The target is a probable nicotinate-nucleotide adenylyltransferase from Chloroflexota.

Target sequence: MNASSARRSNLVSSLKIGILGGTFDPIHEGHLAIAESARVCLNLYKVIFIPAGRPWLKSDRRVTSPDHRLAMVELATRDNPHFEVSDIEIERPGPTYTVDTLSELRQSMAEGSELYLILGMDSIRELVHWHRPDLIFEMCVVVAVSRPGVANVSIPELERKFPSSTDRLKIIDGPMVDTSATEIRLHAGGNTPLCGLPDSVRDYIYEHALYTEQYVTP

Starting minibinder: LMTPKEFIDSLSDDQFDVFLSAYEDRGIADAYAAEEGFMKSLGVDDESRKFLMKELGEEKFAKAVLKRLLEQKGIKLSEKEIDKLVKRL

This is the structural model for those sequences.
């Protein structure tokens, strides 16, 4: 019991768990590359992709249904044994806030496990405007993935604004991937073949006529 | 009132890239709040900000974003072609 318990506790309690949230409308190679870069660079045990729940902004009508976005994320991550998908935000009623997701995940994790919130460098600059960024830094390490042409945030300036961010922000070099969900959506339904996403996701978009005039939001 | 075109045109390339990141994730309440906070940090007055936030889901805003994105890529399209592309989103 004690030796077996200590061995299990040692193995489980040191796990580093990556979190990549987003609307994923659709998921694309940029998302996959950022997640894998963070996983390898920080030696994460796994990365959990968490598609956002139902649209909060009622006037922004074209956010694809959660079922489609979840299916595309599952297809995109299926072949990487270190990637998982969670529907935790999709199943939650009301607005999707990252602090709530992190709080829920921490309750289900083994003691001593660490959460790593993976963000692109553009997103980290907006983190100050998210809901309760102070609590986000308390619950996880934030990983800012740099990319070409985007200036890194100043760690000293961020720590001055949010003392809870002290030793809770890591900047890593990101891949040279220039993929945009906006561009993918604009090219879908046209004569131009979709690029920048896994074949399985492209086939899913075509099969379901997503991002075309035929698609009607409920 | 500041229009979506006026707002988008006023952004530096760096500022547009930051705006575009949250604009692509409008399904998340954090991204919605980030857009409002971003406008406020740039000094957009309260009345214009409320108007722009209501316009975020509308075609005029999408058109302004698309035009700026095409300009960054050096792609020239006719107004008719742009109007077709905006309707696909």
């Amino acid at each position: 019991m004690n030796a077996s318990s200590a061995r299990r506790s040692n193995l489980v309690s040191s796990l580093k768990i990556g979190i990549l949230g987003g609307t994923f409308d659709p998921i694309h190679e940029g998302h996959l590359a950022i997640a894998e870069s963070a996983r390898v660079c920080l030696n994460l045990y796994k990365v959990i992709f968490i598609p956002a729940g139902r649209p909060w902004l009622k006037s922004d009508r074209r956010v694809t249904s959660p079922d489609h976005r979840l299916a595309m994320v599952e297809l995109a991550t299926r072949d990487n044994p270190h990637f998982e998908v969670s529907d935790i935000e999709i199943e939650r009623p009301g607005p999707t806030y990252t602090v709530d997701t992190l709080s829920e995940l921490r309750q289900s994790m083994a003691e001593g496990s660490e959460l790593y919130l993976i963000l692109g460098m553009d997103s980290i600059r907006e983190l100050v405007h998210w809901h309760r960024p102070d609590l986000i830094f308390e619950m996880c390490v934030v990983v800012a993935v740099s990319r070409p042409g985007v200036a890194n945030v100043s760690i000293p300036e961020l720590e001055r604004k949010f003392p809870s961010s002290t030793d809770r922000l890591k900047i890593i070099d990101g891949p040279m991937v220039d993929t945009s969900a906006t561009e993918i959506r604009l090219h879908a339904g046209g004569n131009t073949p979709l690029c920048g996403l896994p074949d399985s996701v492209r086939d899913y978009i075509y099969e379901h006529a997503l991002y075309t005039e035929q698609y009607v939001t409920p | 009132l500041m229009t979506p075109k006026e707002f988008i045109d006023s952004l530096s390339d760096d500022q547009f890239d930051v705006f575009l990141s949250a604009y692509e994730d409008r399904g998340i309440a954090d991204a919605y709040a980030a857009e409002e906070g971003f406008m406020k940090s740039l000094g957009v007055d309260d009345e214009s900000r409320k108007f722009l936030m209501k316009e975020l889901g509308e075609e005029k805003f999408a058109k302004a974003v698309l035009k700026r994105l095409l300009e960054q890529k050096g792609i020239k399209l006719s107004e008719k072609e742009i109007d077709k592309l905006v309707k696909r989103l």

All structures and binding effects here are computed rather than measured, and may be mistaken.

## Variant 1: R26T/G27Y/D30F/G37L

With R26T/G27Y/D30F/G37L, predicted binding is far weaker than for the starting design, which remains the parent. In the parent, loop residue R26 forms a salt bridge with target D60, and the G27 backbone hydrogen-bonds to target T23. On helix 3, D30 hydrogen-bonds to target T98 and H131, while G37 grazes target H129. The variant cannot be placed reliably. Phenylalanine cannot reproduce aspartate's hydrogen bonds, but any of the edits could be responsible.

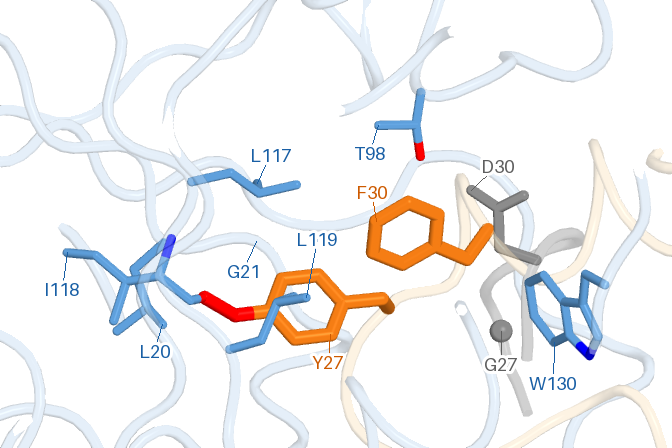
D30F and G27Y with target residues including G21, T98 and W130; old side chains are gray, new ones orange and target residues blue. In every panel, a dashed line is a polar contact in that particular model; only those that persist from model to model count as bonds in the text.

## Variant 2: L20Y

L20Y strengthens predicted binding and becomes the parent. On helix 2, leucine hardly reaches target T182, whereas tyrosine hydrogen-bonds to it, so the longer, hydroxyl-tipped side chain probably suits this polar spot. Binder S21 and A22 also gain hydrogen bonds to target E126, although R26 loses its salt bridge to target D60.

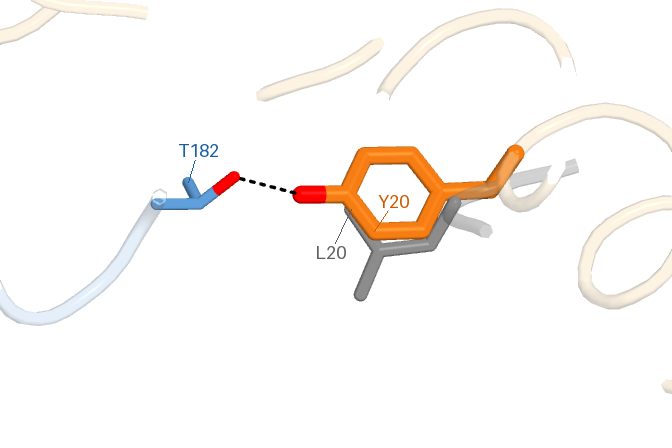
L20Y beside target T182.

## Variant 3: Y23D/R26N/A29Q/E58H

Combining Y23D/R26N/A29Q/E58H makes predicted binding far weaker. The parent's Y23 rests against target R61, R26 pairs with target D25, and A29 lies against target W56 and Y97; E58 is peripheral. No dependable arrangement emerges for the variant. Lost contacts at 23 and 26 or crowding at 29 could each contribute.

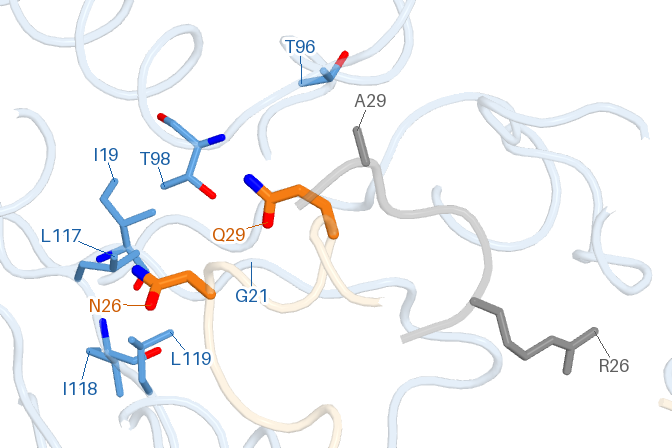
R26N and A29Q laid onto the parent's pose, with target residues including G21, T96 and T98.

## Variant 4: I28V

I28V leaves predicted binding essentially unchanged and is not kept. This loop residue exchanges packing against target G22 and A52 for packing against target T23, apparently an even trade between similar branched, nonpolar side chains.

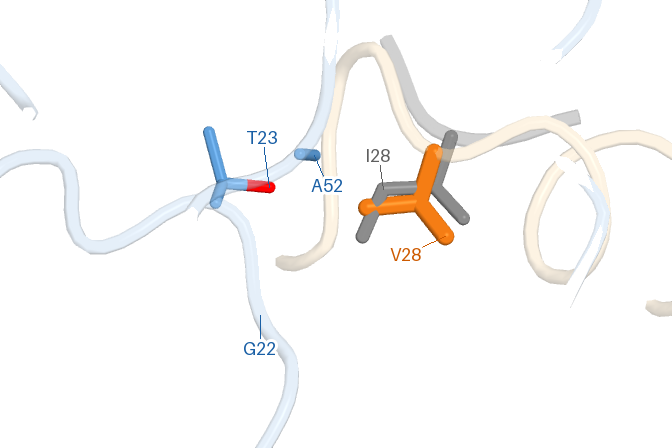
I28V with target G22, T23 and A52.

## Variant 5: R26Q

R26Q gives weaker predicted binding, so arginine stays. In the parent it forms a salt bridge with target D25, hydrogen-bonds to the backbone of target R62 and lies along target R61, V63 and R185. Glutamine merely leans on target K58. Arginine's reach and charge seem to outweigh the cost of sitting near other arginines.

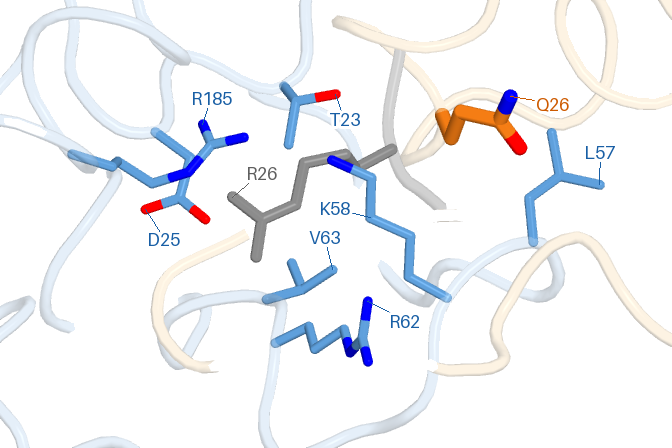
R26Q with target residues including D25, K58, R62 and R185.

## Variant 6: I28S

With I28S, predicted binding is stronger, and the parent now carries L20Y/I28S. Serine gives up isoleucine's packing against target G22 and A52 and only brushes the surface, so its own contacts do not explain the gain. Nearby, binder D25 gains hydrogen bonds to target T23, and binder Y23 gains one to target R62. A small polar residue may let the loop settle in a way that valine does not.

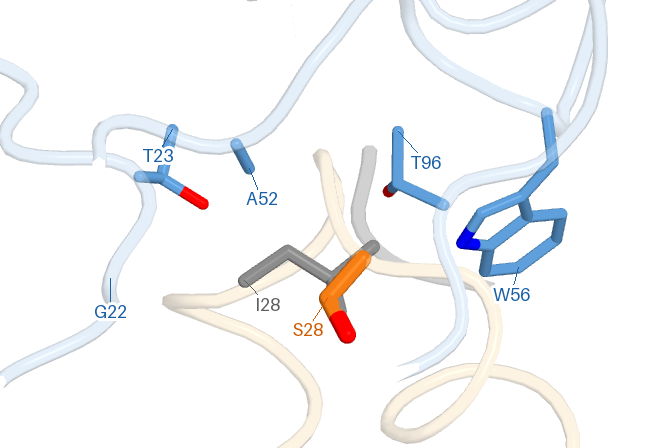
I28S among target G22, T23, A52, W56 and T96.

## Variant 7: A34T

A34T makes no appreciable difference to predicted binding, and the parent stands. Alanine on helix 3 skims target E126, H129 and W130, while threonine sits more firmly against the first two. The extra contact brings no evident benefit.

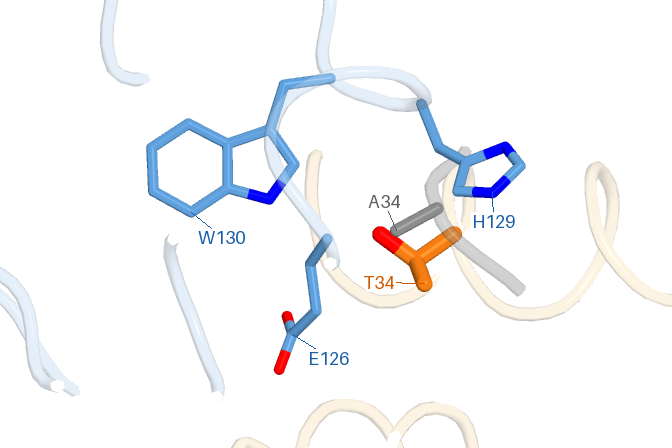
A34T with target E126, H129 and W130.

## Variant 8: L89Q

L89Q weakens predicted binding and is dropped. The terminal leucine hydrogen-bonds through its backbone to target R185, whereas glutamine finds no lasting contact, and neighbouring binder R88 loses its hold on target L186. Since glutamine has the same backbone, the nonpolar side chain presumably helps position the tail.

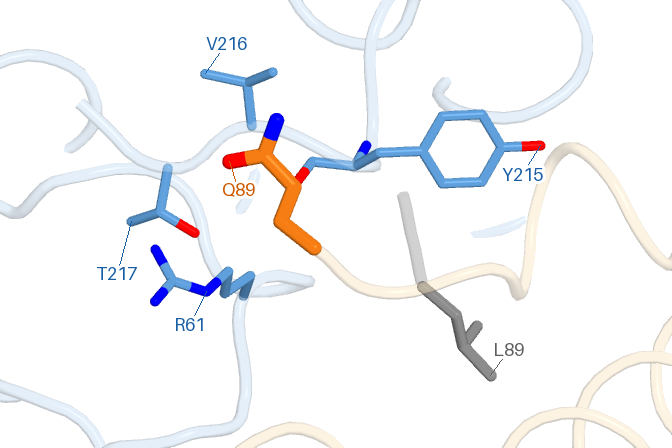
L89Q, with the parent laid onto the new pose, and target R61, Y215, V216 and T217.

## Variant 9: D30H/F38S/A62D/L85W

For D30H/F38S/A62D/L85W, predicted binding is far weaker, and the model finds no convincing placement. Binder F38, A62 and L85 have only marginal target contacts, but D30 hydrogen-bonds to the backbones of target T98 and H131 and sits against target Y97 and W130. A carboxylate suits backbone amides, making its loss a likely cause, though the other edits could disturb the binder's fold.

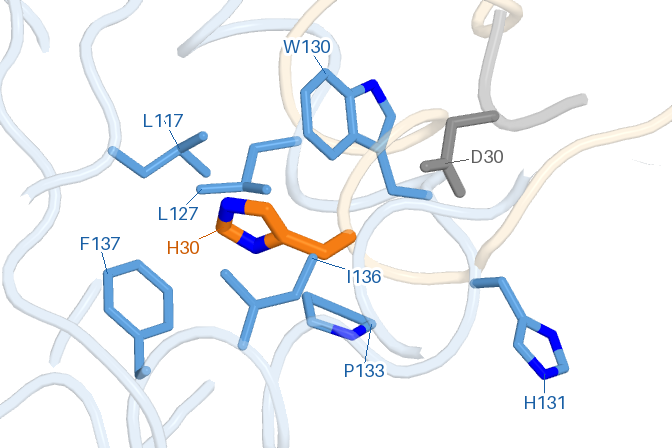
D30H laid onto the parent's pose, with target residues including W130 and H131.

## Variant 10: R26Q

R26Q, now on the L20Y/I28S parent, again yields weaker predicted binding. Here arginine pairs with target D60 and hydrogen-bonds to the backbone of target R62; glutamine only rests against target R61. The acidic partner differs between parents, but both results suggest that a long, positive side chain is useful.

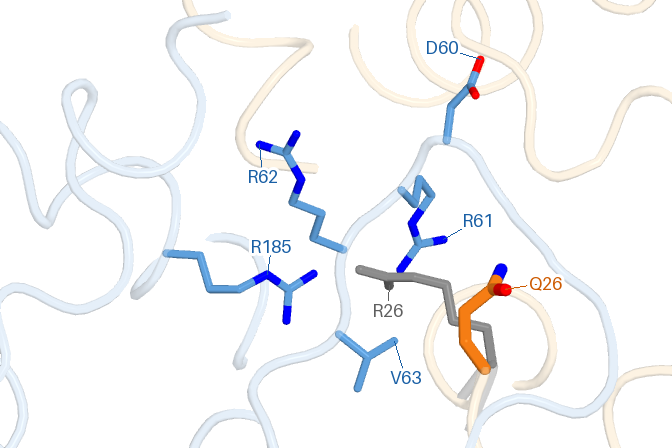
R26Q with target D60, R61, R62, V63 and R185.

## Variant 11: Y23Q/A29F/K73H/V86W

Y23Q/A29F/K73H/V86W greatly weakens predicted binding, leaving the binder's position uncertain. In the parent, Y23 hydrogen-bonds to target R62, which V86 just grazes, and K73 on helix 5 forms a salt bridge with target E183. Phenylalanine may also be too large for A29's place against target W56 and Y97, but these effects cannot be separated.

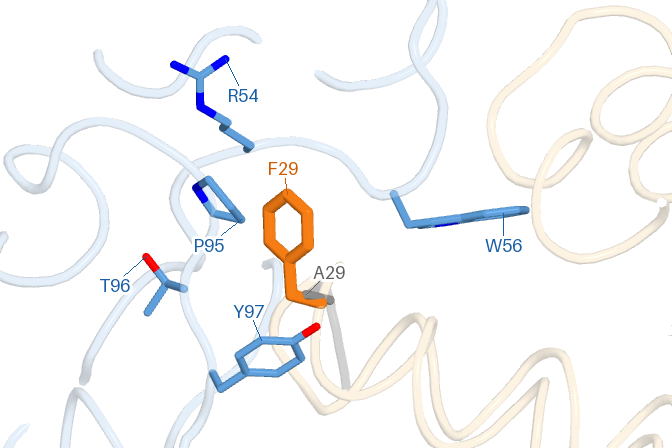
A29F with target R54, W56, P95, T96 and Y97.

## Variant 12: A29V

With A29V alone, predicted binding is weaker, and the parent is retained. Valine keeps alanine's contacts with target W56 and Y97 and adds P95 and T96, yet binder D30 loses its packing against target Y97. The branched side chain probably wedges the start of helix 3 out of position.

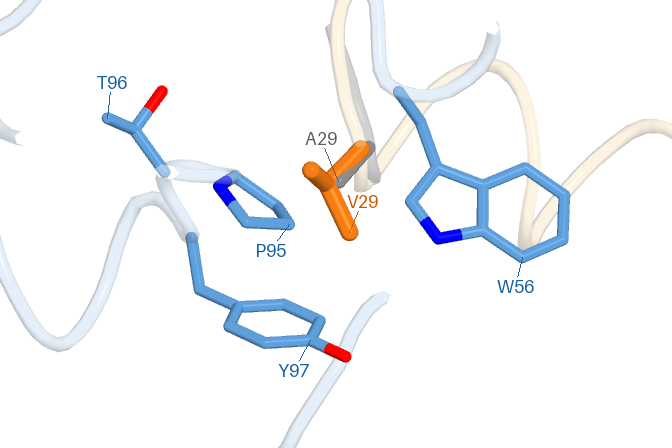
A29V with target W56, P95, T96 and Y97.

## Variant 13: V18I/S28N/E58Q/L66A

The set V18I/S28N/E58Q/L66A leads to weaker predicted binding. Binder I18 adds target E126 to valine's contact with target R125, while positions 28 and 58 stay in marginal contact. On helix 5, A66 loses leucine's packing against target L186, and binder S21 and A22 lose their hydrogen bonds to target E126. Either loss could matter.

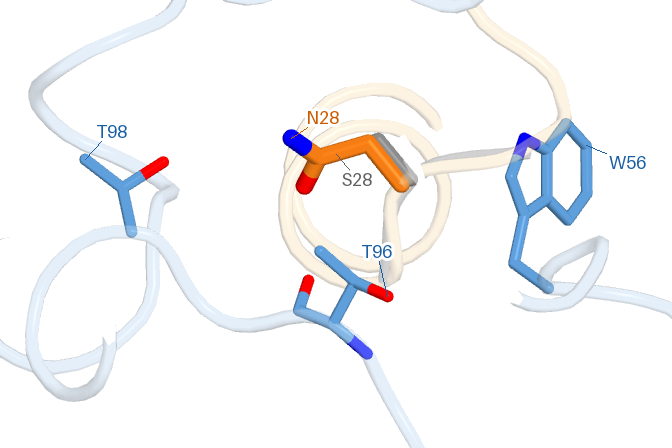
S28N with target W56, T96 and T98.

## Variant 14: Y20H/R26L/G37S/V86W

After Y20H/R26L/G37S/V86W, predicted binding is far weaker and the binder shifts. H20 hydrogen-bonds to target S180 instead of T182, and L26 loses arginine's salt bridge and hydrogen bond. New hydrogen bonds from S37 to target H129 and from W86 to target Y215 do not compensate. The result fits a preference for Y20 and R26 without isolating either.

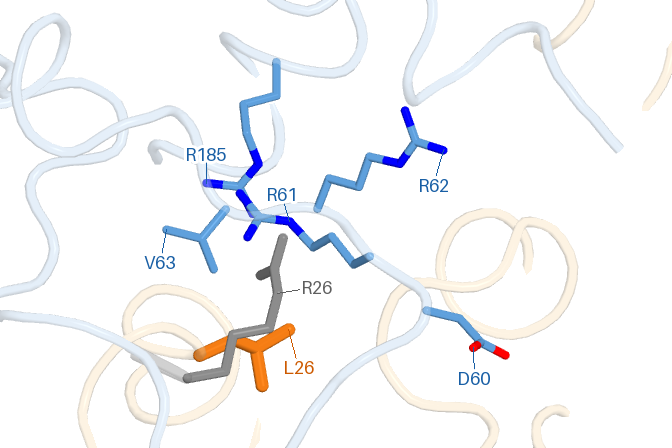
R26L with target D60, R61, R62, V63 and R185.

## Variant 15: A29G/E58S/L69F/L85A

Together, A29G/E58S/L69F/L85A make predicted binding stronger, and all are carried forward. G29 trades alanine's packing for a backbone-to-backbone hydrogen bond with target T96, plausibly because glycine allows a closer approach. On helix 5, F69 lies against target T182 and E183, where leucine scarcely reached T182. Binder S58 and A85 remain peripheral. Positions 29 and 69 look the likeliest contributors, but neither edit is tested alone.

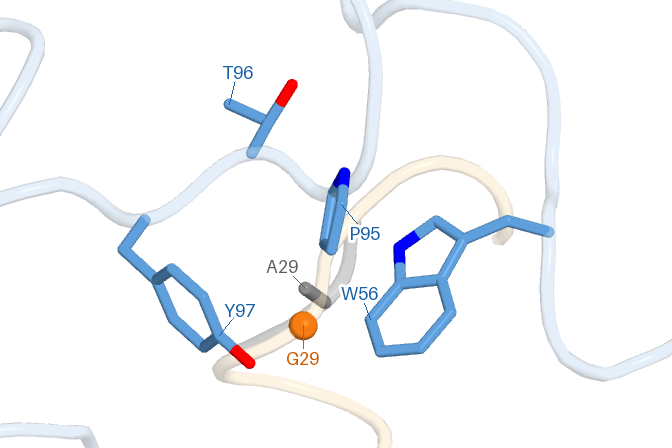
A29G with target W56, P95, T96 and Y97.

## Variant 16: S41E

S41E leaves predicted binding about level and is not adopted. Serine on helix 3 has no persistent target contact, and glutamate only brushes target H129. A salt bridge appears between binder K84 and target E213, without a net benefit.

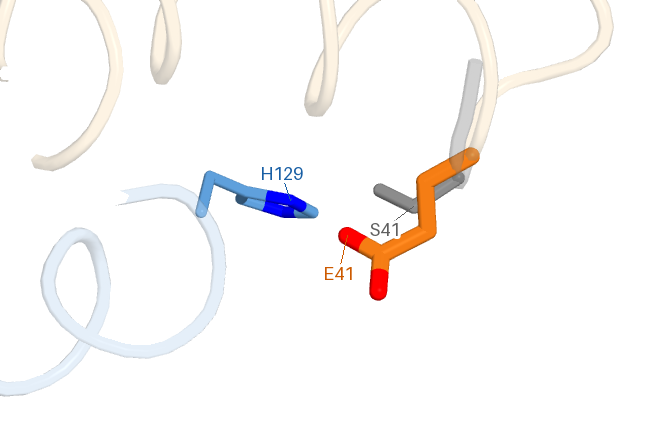
S41E beside target H129.

## The final design

Variant 15 is the best overall, carrying L20Y/I28S/A29G/E58S/L69F/L85A. Its predicted binding is far stronger than that of the start, and its interface is modelled with confidence.

Final sequence: LMTPKEFIDSLSDDQFDVFYSAYEDRGSGDAYAAEEGFMKSLGVDDESRKFLMKELGSEKFAKAVLKRFLEQKGIKLSEKEIDKAVKRL

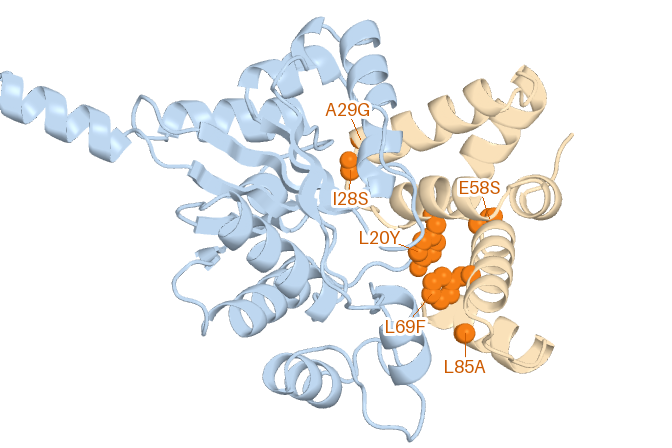
The final complex, with the target pale blue, the binder pale orange and side chains that differ from the start as orange spheres.

## What this target wants

The predictions favor a close, largely polar fit around the binder's loop between helices 2 and 3. Aspartate at 30 engages the backbones of target T98 and H131, and arginine at 26 reaches both an acidic partner and the backbone of target R62. Between them, small residues do best: serine at 28, and glycine or alanine at 29.

On helix 2, the favored side chains are hydrogen-bonding ones, with Y20 meeting target T182 and S21 meeting target S123 and E126. Further along, aromatic F69 and positive K73 cover target E183, while R88 and nonpolar L89 hold the tail against target R185 and L186.

The predictions argue against adding bulk at 29, replacing R26 or putting glutamine at 89, and, on the evidence of combined edits only, against replacing D30. Extra contact from positions 34 and 41 offers little.